# A nanobody against a PD(D/E)XK endonuclease domain-containing protein

The surface covered by this binder lay across several strands and their neighbouring loops in a PD(D/E)XK endonuclease domain-containing protein from Paenibacillus apiarius. It offered a mixture of hydrophobic side chains, charged groups and backbone available for hydrogen bonding.

Target sequence: MSLSQELQIGKAGEHLVCCDLITKGISAFLADQGLPYDVVIDDGVVGLKRVSVKTCTKKGSYGKAKEVYRFSLRSAKGACRAIRADSIDYVAFVFLDRRSVEYLPVSEITSPDGFLKQCIDFKSEGGTKYVIGKFSTI

The binder was a nanobody (VHH) of 116 residues, with three variable loops, CDR1 to CDR3, carried on a framework.

Starting sequence: EVQLVESGGGLVQAGGSLRLFCAASGFTSPIYVDAWLRQAPGKRREWVALIISSGSTYYADSVKDRFTISRDNAKNTVSLQMNSLKPEDTAIYFCARLGPRSPALWGQGTQVTVSS

Folding the sequences together gives this model.
Amino acid sequence: MSLSQELQIGKAGEHLVCCDLITKGISAFLADQGLPYDVVIDDGVVGLKRVSVKTCTKKGSYGKAKEVYRFSLRSAKGACRAIRADSIDYVAFVFLDRRSVEYLPVSEITSPDGFLKQCIDFKSEGGTKYVIGKFSTI
Amino acid sequence: EVQLVESGGGLVQAGGSLRLFCAASGFTSPIYVDAWLRQAPGKRREWVALIISSGSTYYADSVKDRFTISRDNAKNTVSLQMNSLKPEDTAIYFCARLGPRSPALWGQGTQVTVSS
């Protein structure tokens, strides 16, 4: 079932984020359904932080954007246009085919209107703002 | 305006018990994450216990089996039962609440001092 597959892929991403953070010495906990964030972490510096997890399974091409991992940040899981910049602290970008995660603070992915950007494209190498490997730590 | 107020701290002998309370006011969201954190002199603030809306609880290894976090939704309070207290539990204890649309909220803290 394709809906069930999408839910399981999202769960896989959330568990991979927890695994990645815990192995780096950062406490991480799954949050309840219905929140705009999926994981709560203790960053050891300021306190508890809210993390939204976005999972991409493979590269794709989208018009002029060739061979990118595209993440939609405003998809309607639990809210229309509703991931406001003030409801999360970080977005974790999961590259499931690579078993890797990149972390960006919400301030790096907010549009001038105060909402998260519509989408973010990552590449393996330079030529874009978002490059895999550059944001591997929180 | 939302406020968190901690209470129940004090001086206790090693091996004793205390119960901390966190009262939330002005808050109406039914979905949130509640936590207790502590900060000892000269140390970083560290999480101690966490309870999510589903009722699942998590504890730092240093307090597991000695501390219990619980929530009373009718009174809009979160509590921390601390048993078998040790001098290393001496700290200022803070409660925090993470809601769906607000940043983490912190109280002023309550001092717990455990004498040997």

Residues are numbered sequentially along each chain, without an antibody numbering scheme. All structures and binding outcomes here were computed, and none was measured.

At the start, Ile31 of CDR1 rested on the target's Gly34 and Leu35, while CDR2 contacted the target's Phe29 and Asp32. CDR3 reached the target's Leu35, Pro36, Tyr37, Leu48 and Arg50. The framework also took part, with Trp47 lying against the target's Ser27, Phe29 and Asp42. In each round, a script edited the best design so far, called the incumbent, and the result was compared with it.

## Serine 54 to aspartate and serine 102 to tryptophan

Editing serine 54 to aspartate in CDR2 and serine 102 to tryptophan in CDR3 put the design far behind in the prediction. Ser54 had donated hydrogen bonds to the target's Asp32, and the backbone of Ser102 had bonded to the target's Arg50. The variant could not be placed reliably, so its contacts were unknown. Repulsion between two aspartates was a plausible cause, as was the bulk of tryptophan, but the round could not separate them.

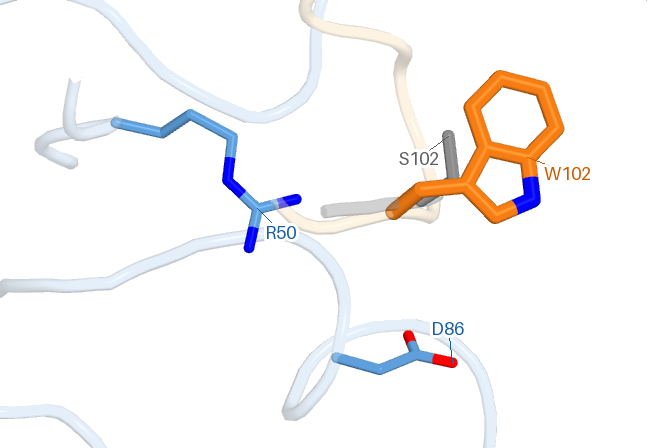
Serine 102 to tryptophan beside the target's Arg50 and Asp86, with the old side chain gray, the new one orange and target residues blue. These views use one predicted model apiece and draw its polar contacts as dashes; the description keeps to bonds found in a majority of the models.

## Serine 53 to arginine and leucine 98 to phenylalanine

With serine 53 changed to arginine and leucine 98 to phenylalanine, the design came out far behind in the prediction. In CDR2, Ser53 had hydrogen-bonded to the target's Asp32. In CDR3, Leu98 had leaned on the target's Leu48 and bonded through its backbone to the target's Tyr37. No dependable binding arrangement emerged. Arginine can pair with aspartate, but both replacements were larger than the originals, and either may have lacked room.

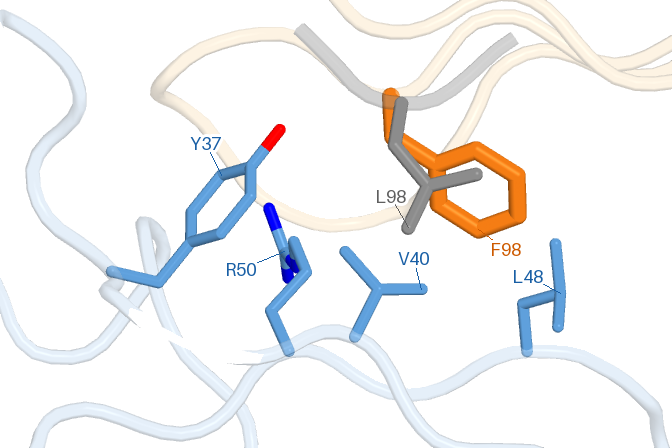
Leucine 98 to phenylalanine, with the target's Tyr37, Val40, Leu48 and Arg50.

## Isoleucine 52 to leucine

The edit of isoleucine 52 to leucine, in CDR2, came out ahead in the prediction and became the incumbent. Both side chains lay against the target's Asp32, so the local contacts did not explain the gain. Leucine has the same volume but branches farther from the backbone, which may have let the loop settle differently. Elsewhere, the binder's Arg101 gained a salt bridge to the target's Asp86.

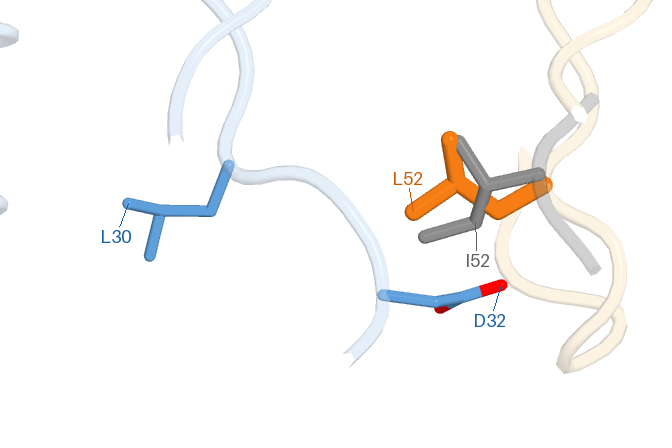
Isoleucine 52 to leucine, with the target's Leu30 and Asp32.

## Glycine 99 to tryptophan

Changing glycine 99 to tryptophan left the design far behind the incumbent in the prediction. This CDR3 glycine had made a backbone hydrogen bond to the target's Tyr37, whereas the variant had no trustworthy placement. Glycine allows a close approach and unusual backbone angles, and the largest side chain could have interfered with either.

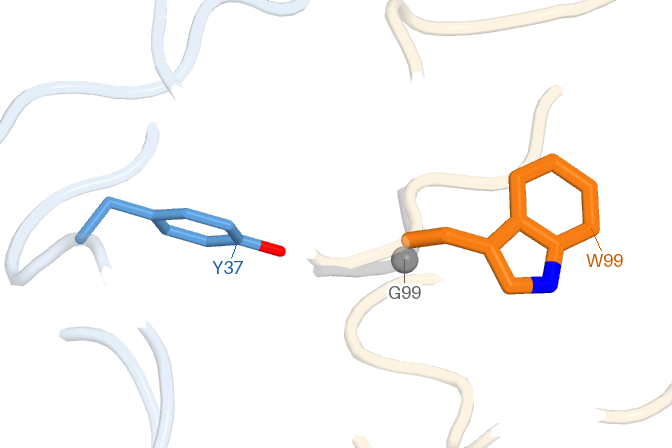
Glycine 99 to tryptophan, with the target's Tyr37.

## Leucine 52 to tyrosine

The prediction put leucine 52 to tyrosine far behind. Leucine had nestled against the target's Asp32, but with tyrosine the complex could not be modelled with confidence. A position that accepted two aliphatic isomers probably had too little space for a long, rigid ring.

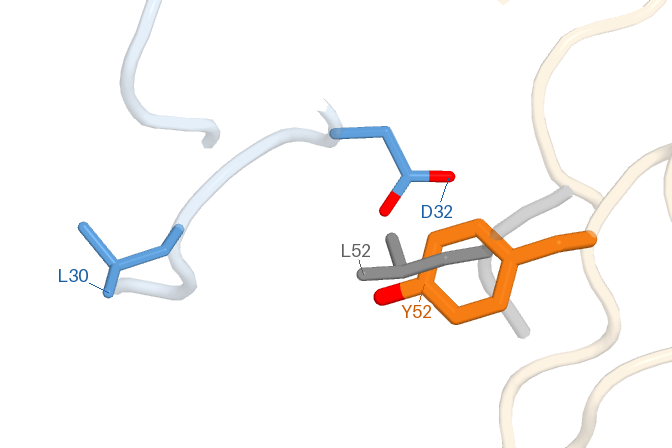
Leucine 52 to tyrosine, with the target's Leu30 and Asp32.

## Glycine 99 to leucine

Glycine 99 to leucine came out behind in the prediction, though by less than tryptophan had. The model was too uncertain to show whether the backbone bond to the target's Tyr37 survived. Since a medium and a large side chain both lost ground, this part of CDR3 seemed to need glycine's small size or its flexibility.

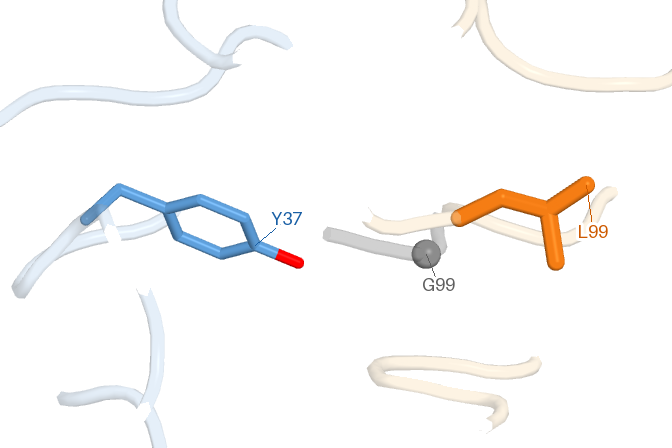
Glycine 99 to leucine, with the target's Tyr37.

## Leucine 50 to phenylalanine

When leucine 50 was edited to phenylalanine, the design fell behind in the prediction. Leu50, in CDR2, had sat against the target's Phe29, and the variant found no convincing position on the target. Two aromatic rings can stack well, but they need space. The binder's Trp47 and Tyr58 already bordered that target ring, so crowding was a reasonable inference.

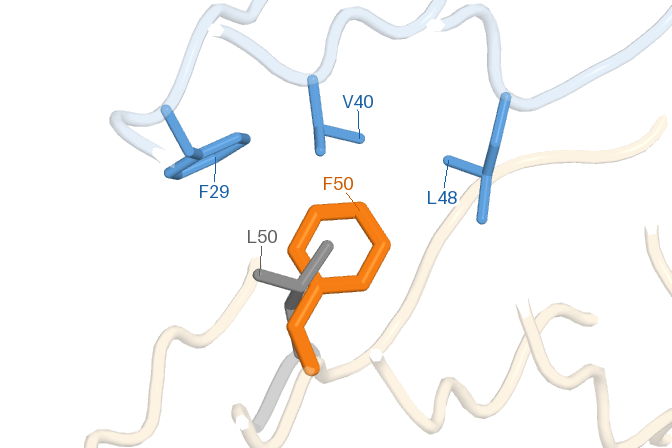
Leucine 50 to phenylalanine, with the target's Phe29, Val40 and Leu48.

## Valine 33 to tryptophan

Valine 33 to tryptophan, in CDR1, finished far behind in the prediction. The valine had only grazed the target's Leu35, Tyr37 and Val40, and no credible complex was obtained with tryptophan. Light contact can signal spare room, but any gap here was probably much smaller than a double ring.

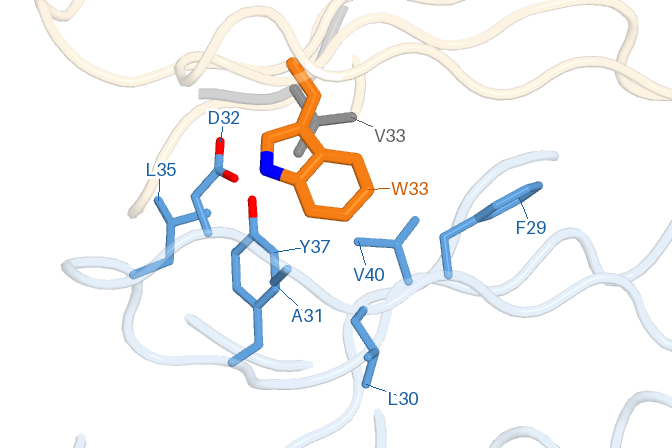
Valine 33 to tryptophan, with the target's Phe29, Leu30, Ala31, Asp32, Leu35, Tyr37 and Val40.

## Serine 54 to tyrosine

The edit of serine 54 to tyrosine came out level in the prediction, and the incumbent stayed. Tyrosine kept the backbone hydrogen bond to the target's Asp32 and exchanged serine's side-chain bond for packing against the same residue. The serine hydroxyl therefore appeared replaceable, and this position had more room than the binder's nearby position 52.

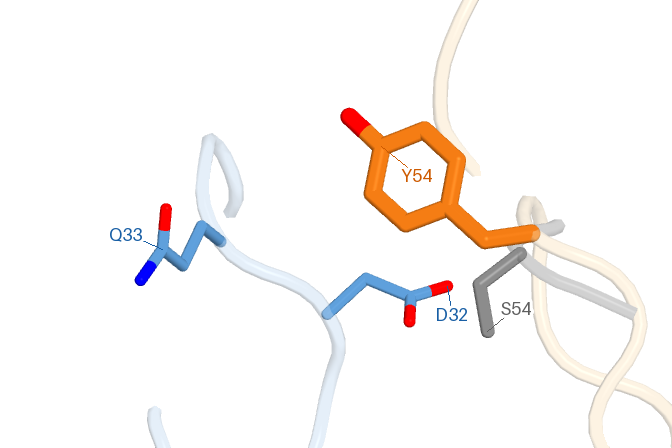
Serine 54 to tyrosine, with the target's Asp32 and Gln33.

## Arginine 101 to aspartate

Reversing a CDR3 charge, arginine 101 to aspartate, made no clear difference in the prediction and was not kept. Arginine had formed a salt bridge with the target's Asp86 while pressing against the like-charged target residue Arg84. Aspartate merely brushed Asp86, and the binder's Gly99 lost its bond to the target's Tyr37. Attraction and repulsion may have roughly cancelled, which also cast doubt on the salt bridge as the reason for leucine 52's gain.

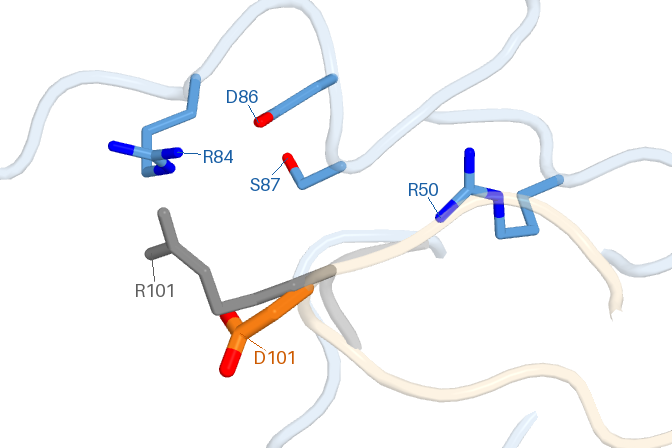
Arginine 101 to aspartate, with the target's Arg50, Arg84, Asp86 and Ser87.

## Serine 54 to arginine and proline 100 to histidine

Together, serine 54 to arginine and proline 100 to histidine came out behind in the prediction. Ser54 had bonded to the target's Asp32, and Pro100 of CDR3 had rested on the target's Leu35 and Pro36. How the variant would sit remained unresolved. Histidine removed a nonpolar ring that restrains the backbone, which could have unsettled the loop, but the arginine might equally have been responsible.

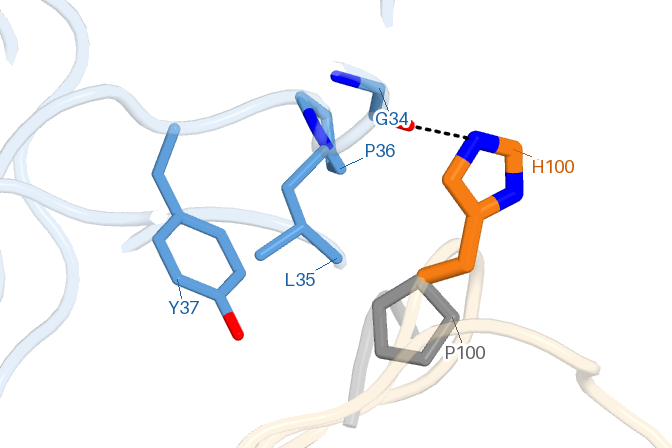
Proline 100 to histidine, with the target's Gly34, Leu35, Pro36 and Tyr37.

## Leucine 98 to tryptophan

Leucine 98 to tryptophan trailed far behind in the prediction. In the incumbent, the leucine fitted against the target's Val40, Leu48 and Arg50, and its backbone bonded to the target's Tyr37. With tryptophan, no binding geometry was reliable. The site was probably already well filled, a reading consistent with the earlier paired edit that had put phenylalanine here.

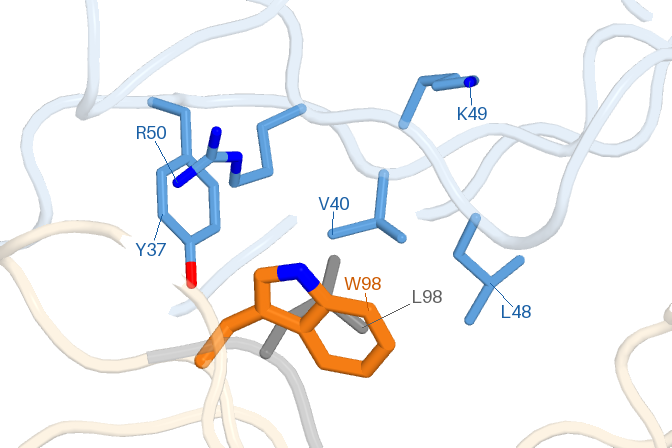
Leucine 98 to tryptophan, with the target's Tyr37, Val40, Leu48, Lys49 and Arg50.

## Serine 54 to alanine and alanine 104 to isoleucine

The combination of serine 54 to alanine and alanine 104 to isoleucine moved ahead in the prediction, and both edits were carried forward. Ala54 retained only the backbone bond to the target's Asp32. In CDR3, Ala104 had scarcely reached the target's Leu48, whereas isoleucine packed against both Leu48 and Arg50 of the target. Arginine's hydrocarbon stem can offer such a surface.

Elsewhere, the binder's Gly99 lost its bond to the target's Tyr37 and Pro100 left the target's Pro36, while Arg101 was no longer close to the target's Arg84. Added packing and reduced repulsion were plausible benefits, but neither edit was tested alone.

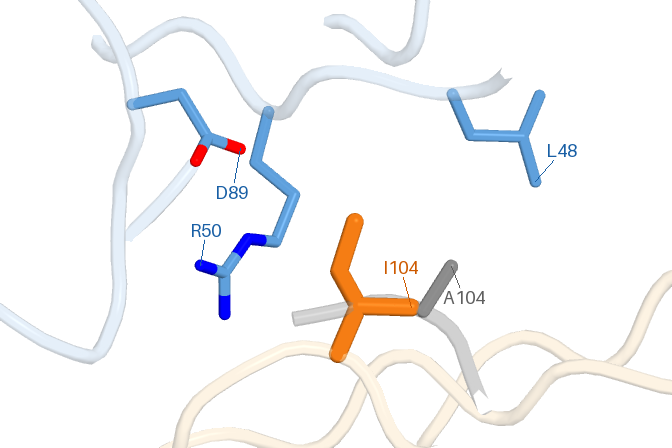
Alanine 104 to isoleucine, with the target's Leu48, Arg50 and Asp89.

## Leucine 52 to tyrosine in the new incumbent

Tried in this background, leucine 52 to tyrosine again came out far behind in the prediction. The leucine's contact with the target's Asp32 gave way to a complex too uncertain to interpret. The repeat suggested a local limit on size that the intervening edits had not relieved.

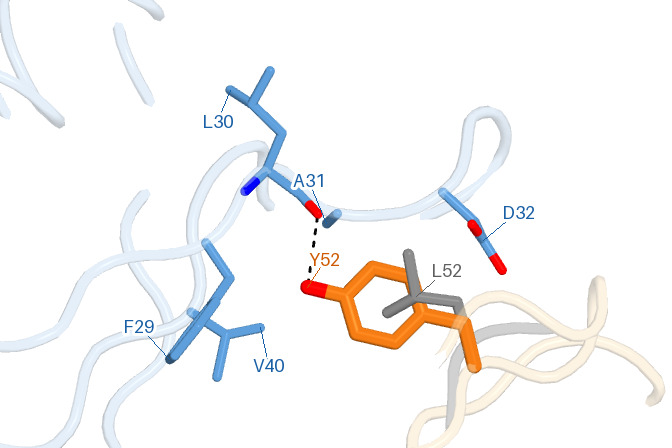
Leucine 52 to tyrosine, with the target's Phe29, Leu30, Ala31, Asp32 and Val40.

## Isoleucine 31 to lysine and isoleucine 104 to proline

Pairing isoleucine 31 to lysine with isoleucine 104 to proline set the design behind in the prediction. In CDR1, lysine kept the contact with the target's Leu35, lost that with Gly34 and added a hydrogen bond to the backbone of the target's Gln33. Proline gave up the packing on the target's Leu48 and Arg50, only skimming the former.

The binder's Gly99 and Pro100 recovered their contacts with the target's Tyr37 and Pro36, respectively. Lost nonpolar packing may have outweighed these gains, although the cost could not be assigned to either edit.

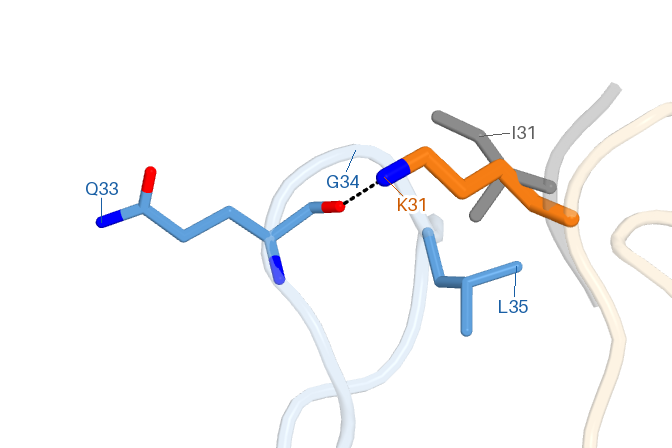
Isoleucine 31 to lysine, with the target's Gln33, Gly34 and Leu35.

## Valine 33 to isoleucine

Valine 33 to isoleucine came out ahead in the prediction and was kept. Valine had made only glancing contact with the target's Leu35 and Tyr37, while isoleucine settled against the target's Ala31 and Leu35. The binder's Gly99 also regained its backbone bond to the target's Tyr37. One extra carbon apparently filled a gap that tryptophan had overfilled.

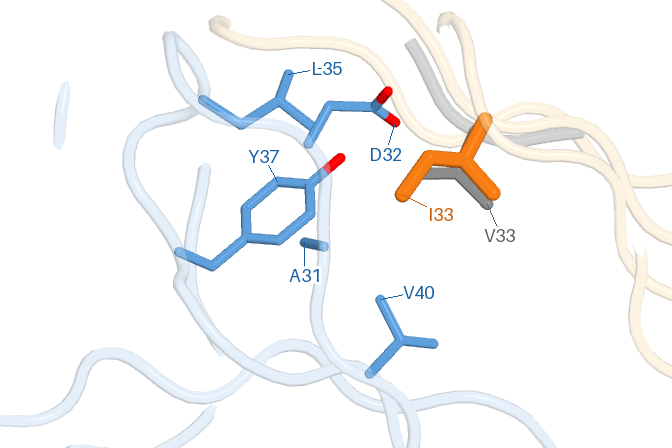
Valine 33 to isoleucine, with the target's Ala31, Asp32, Leu35, Tyr37 and Val40.

## The final design

The best design overall carried valine 33 to isoleucine, isoleucine 52 to leucine, serine 54 to alanine and alanine 104 to isoleucine. It came out far ahead of the starting nanobody in the prediction, although its modelled interface was only moderately confident.

Final sequence: EVQLVESGGGLVQAGGSLRLFCAASGFTSPIYIDAWLRQAPGKRREWVALILSAGSTYYADSVKDRFTISRDNAKNTVSLQMNSLKPEDTAIYFCARLGPRSPILWGQGTQVTVSS

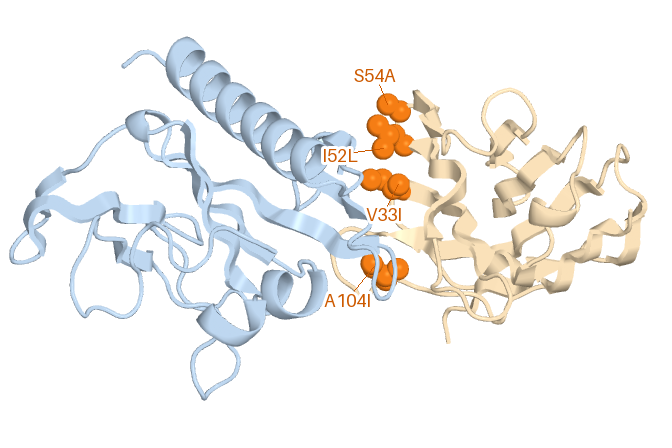
The whole final complex, with the target pale blue, the binder pale orange and side chains that differ from the start as orange spheres.

## What this target wants from a binder

The predictions favored closely fitting aliphatic side chains. The binder's Ile31, Ile33 and Pro100 gathered around the target's Leu35, while Leu98 and Ile104 covered the target's Leu48 and Arg50. Leucine was the preferred residue among those tried at binder positions 50 and 52. The binder's Trp47 and Tyr58 lay against the target's Phe29, but neither was varied.

Backbone hydrogen bonds supplied much of the polar interface, linking binder positions 53 and 54 to the target's Asp32, 98 and 99 to its Tyr37, 102 to its Arg50 and 47 to its Asp42. The predictions favored keeping glycine at binder position 99, whereas position 54 accepted serine, alanine or tyrosine, and position 101 either charge.

They disfavored larger aromatic side chains at binder positions 33, 50, 52, 98 and 99. No design with a newly introduced charge came out ahead, though most of those edits were paired with another. Overall, the predictions favored small aliphatic adjustments that improved the fit while leaving the backbone close to the target.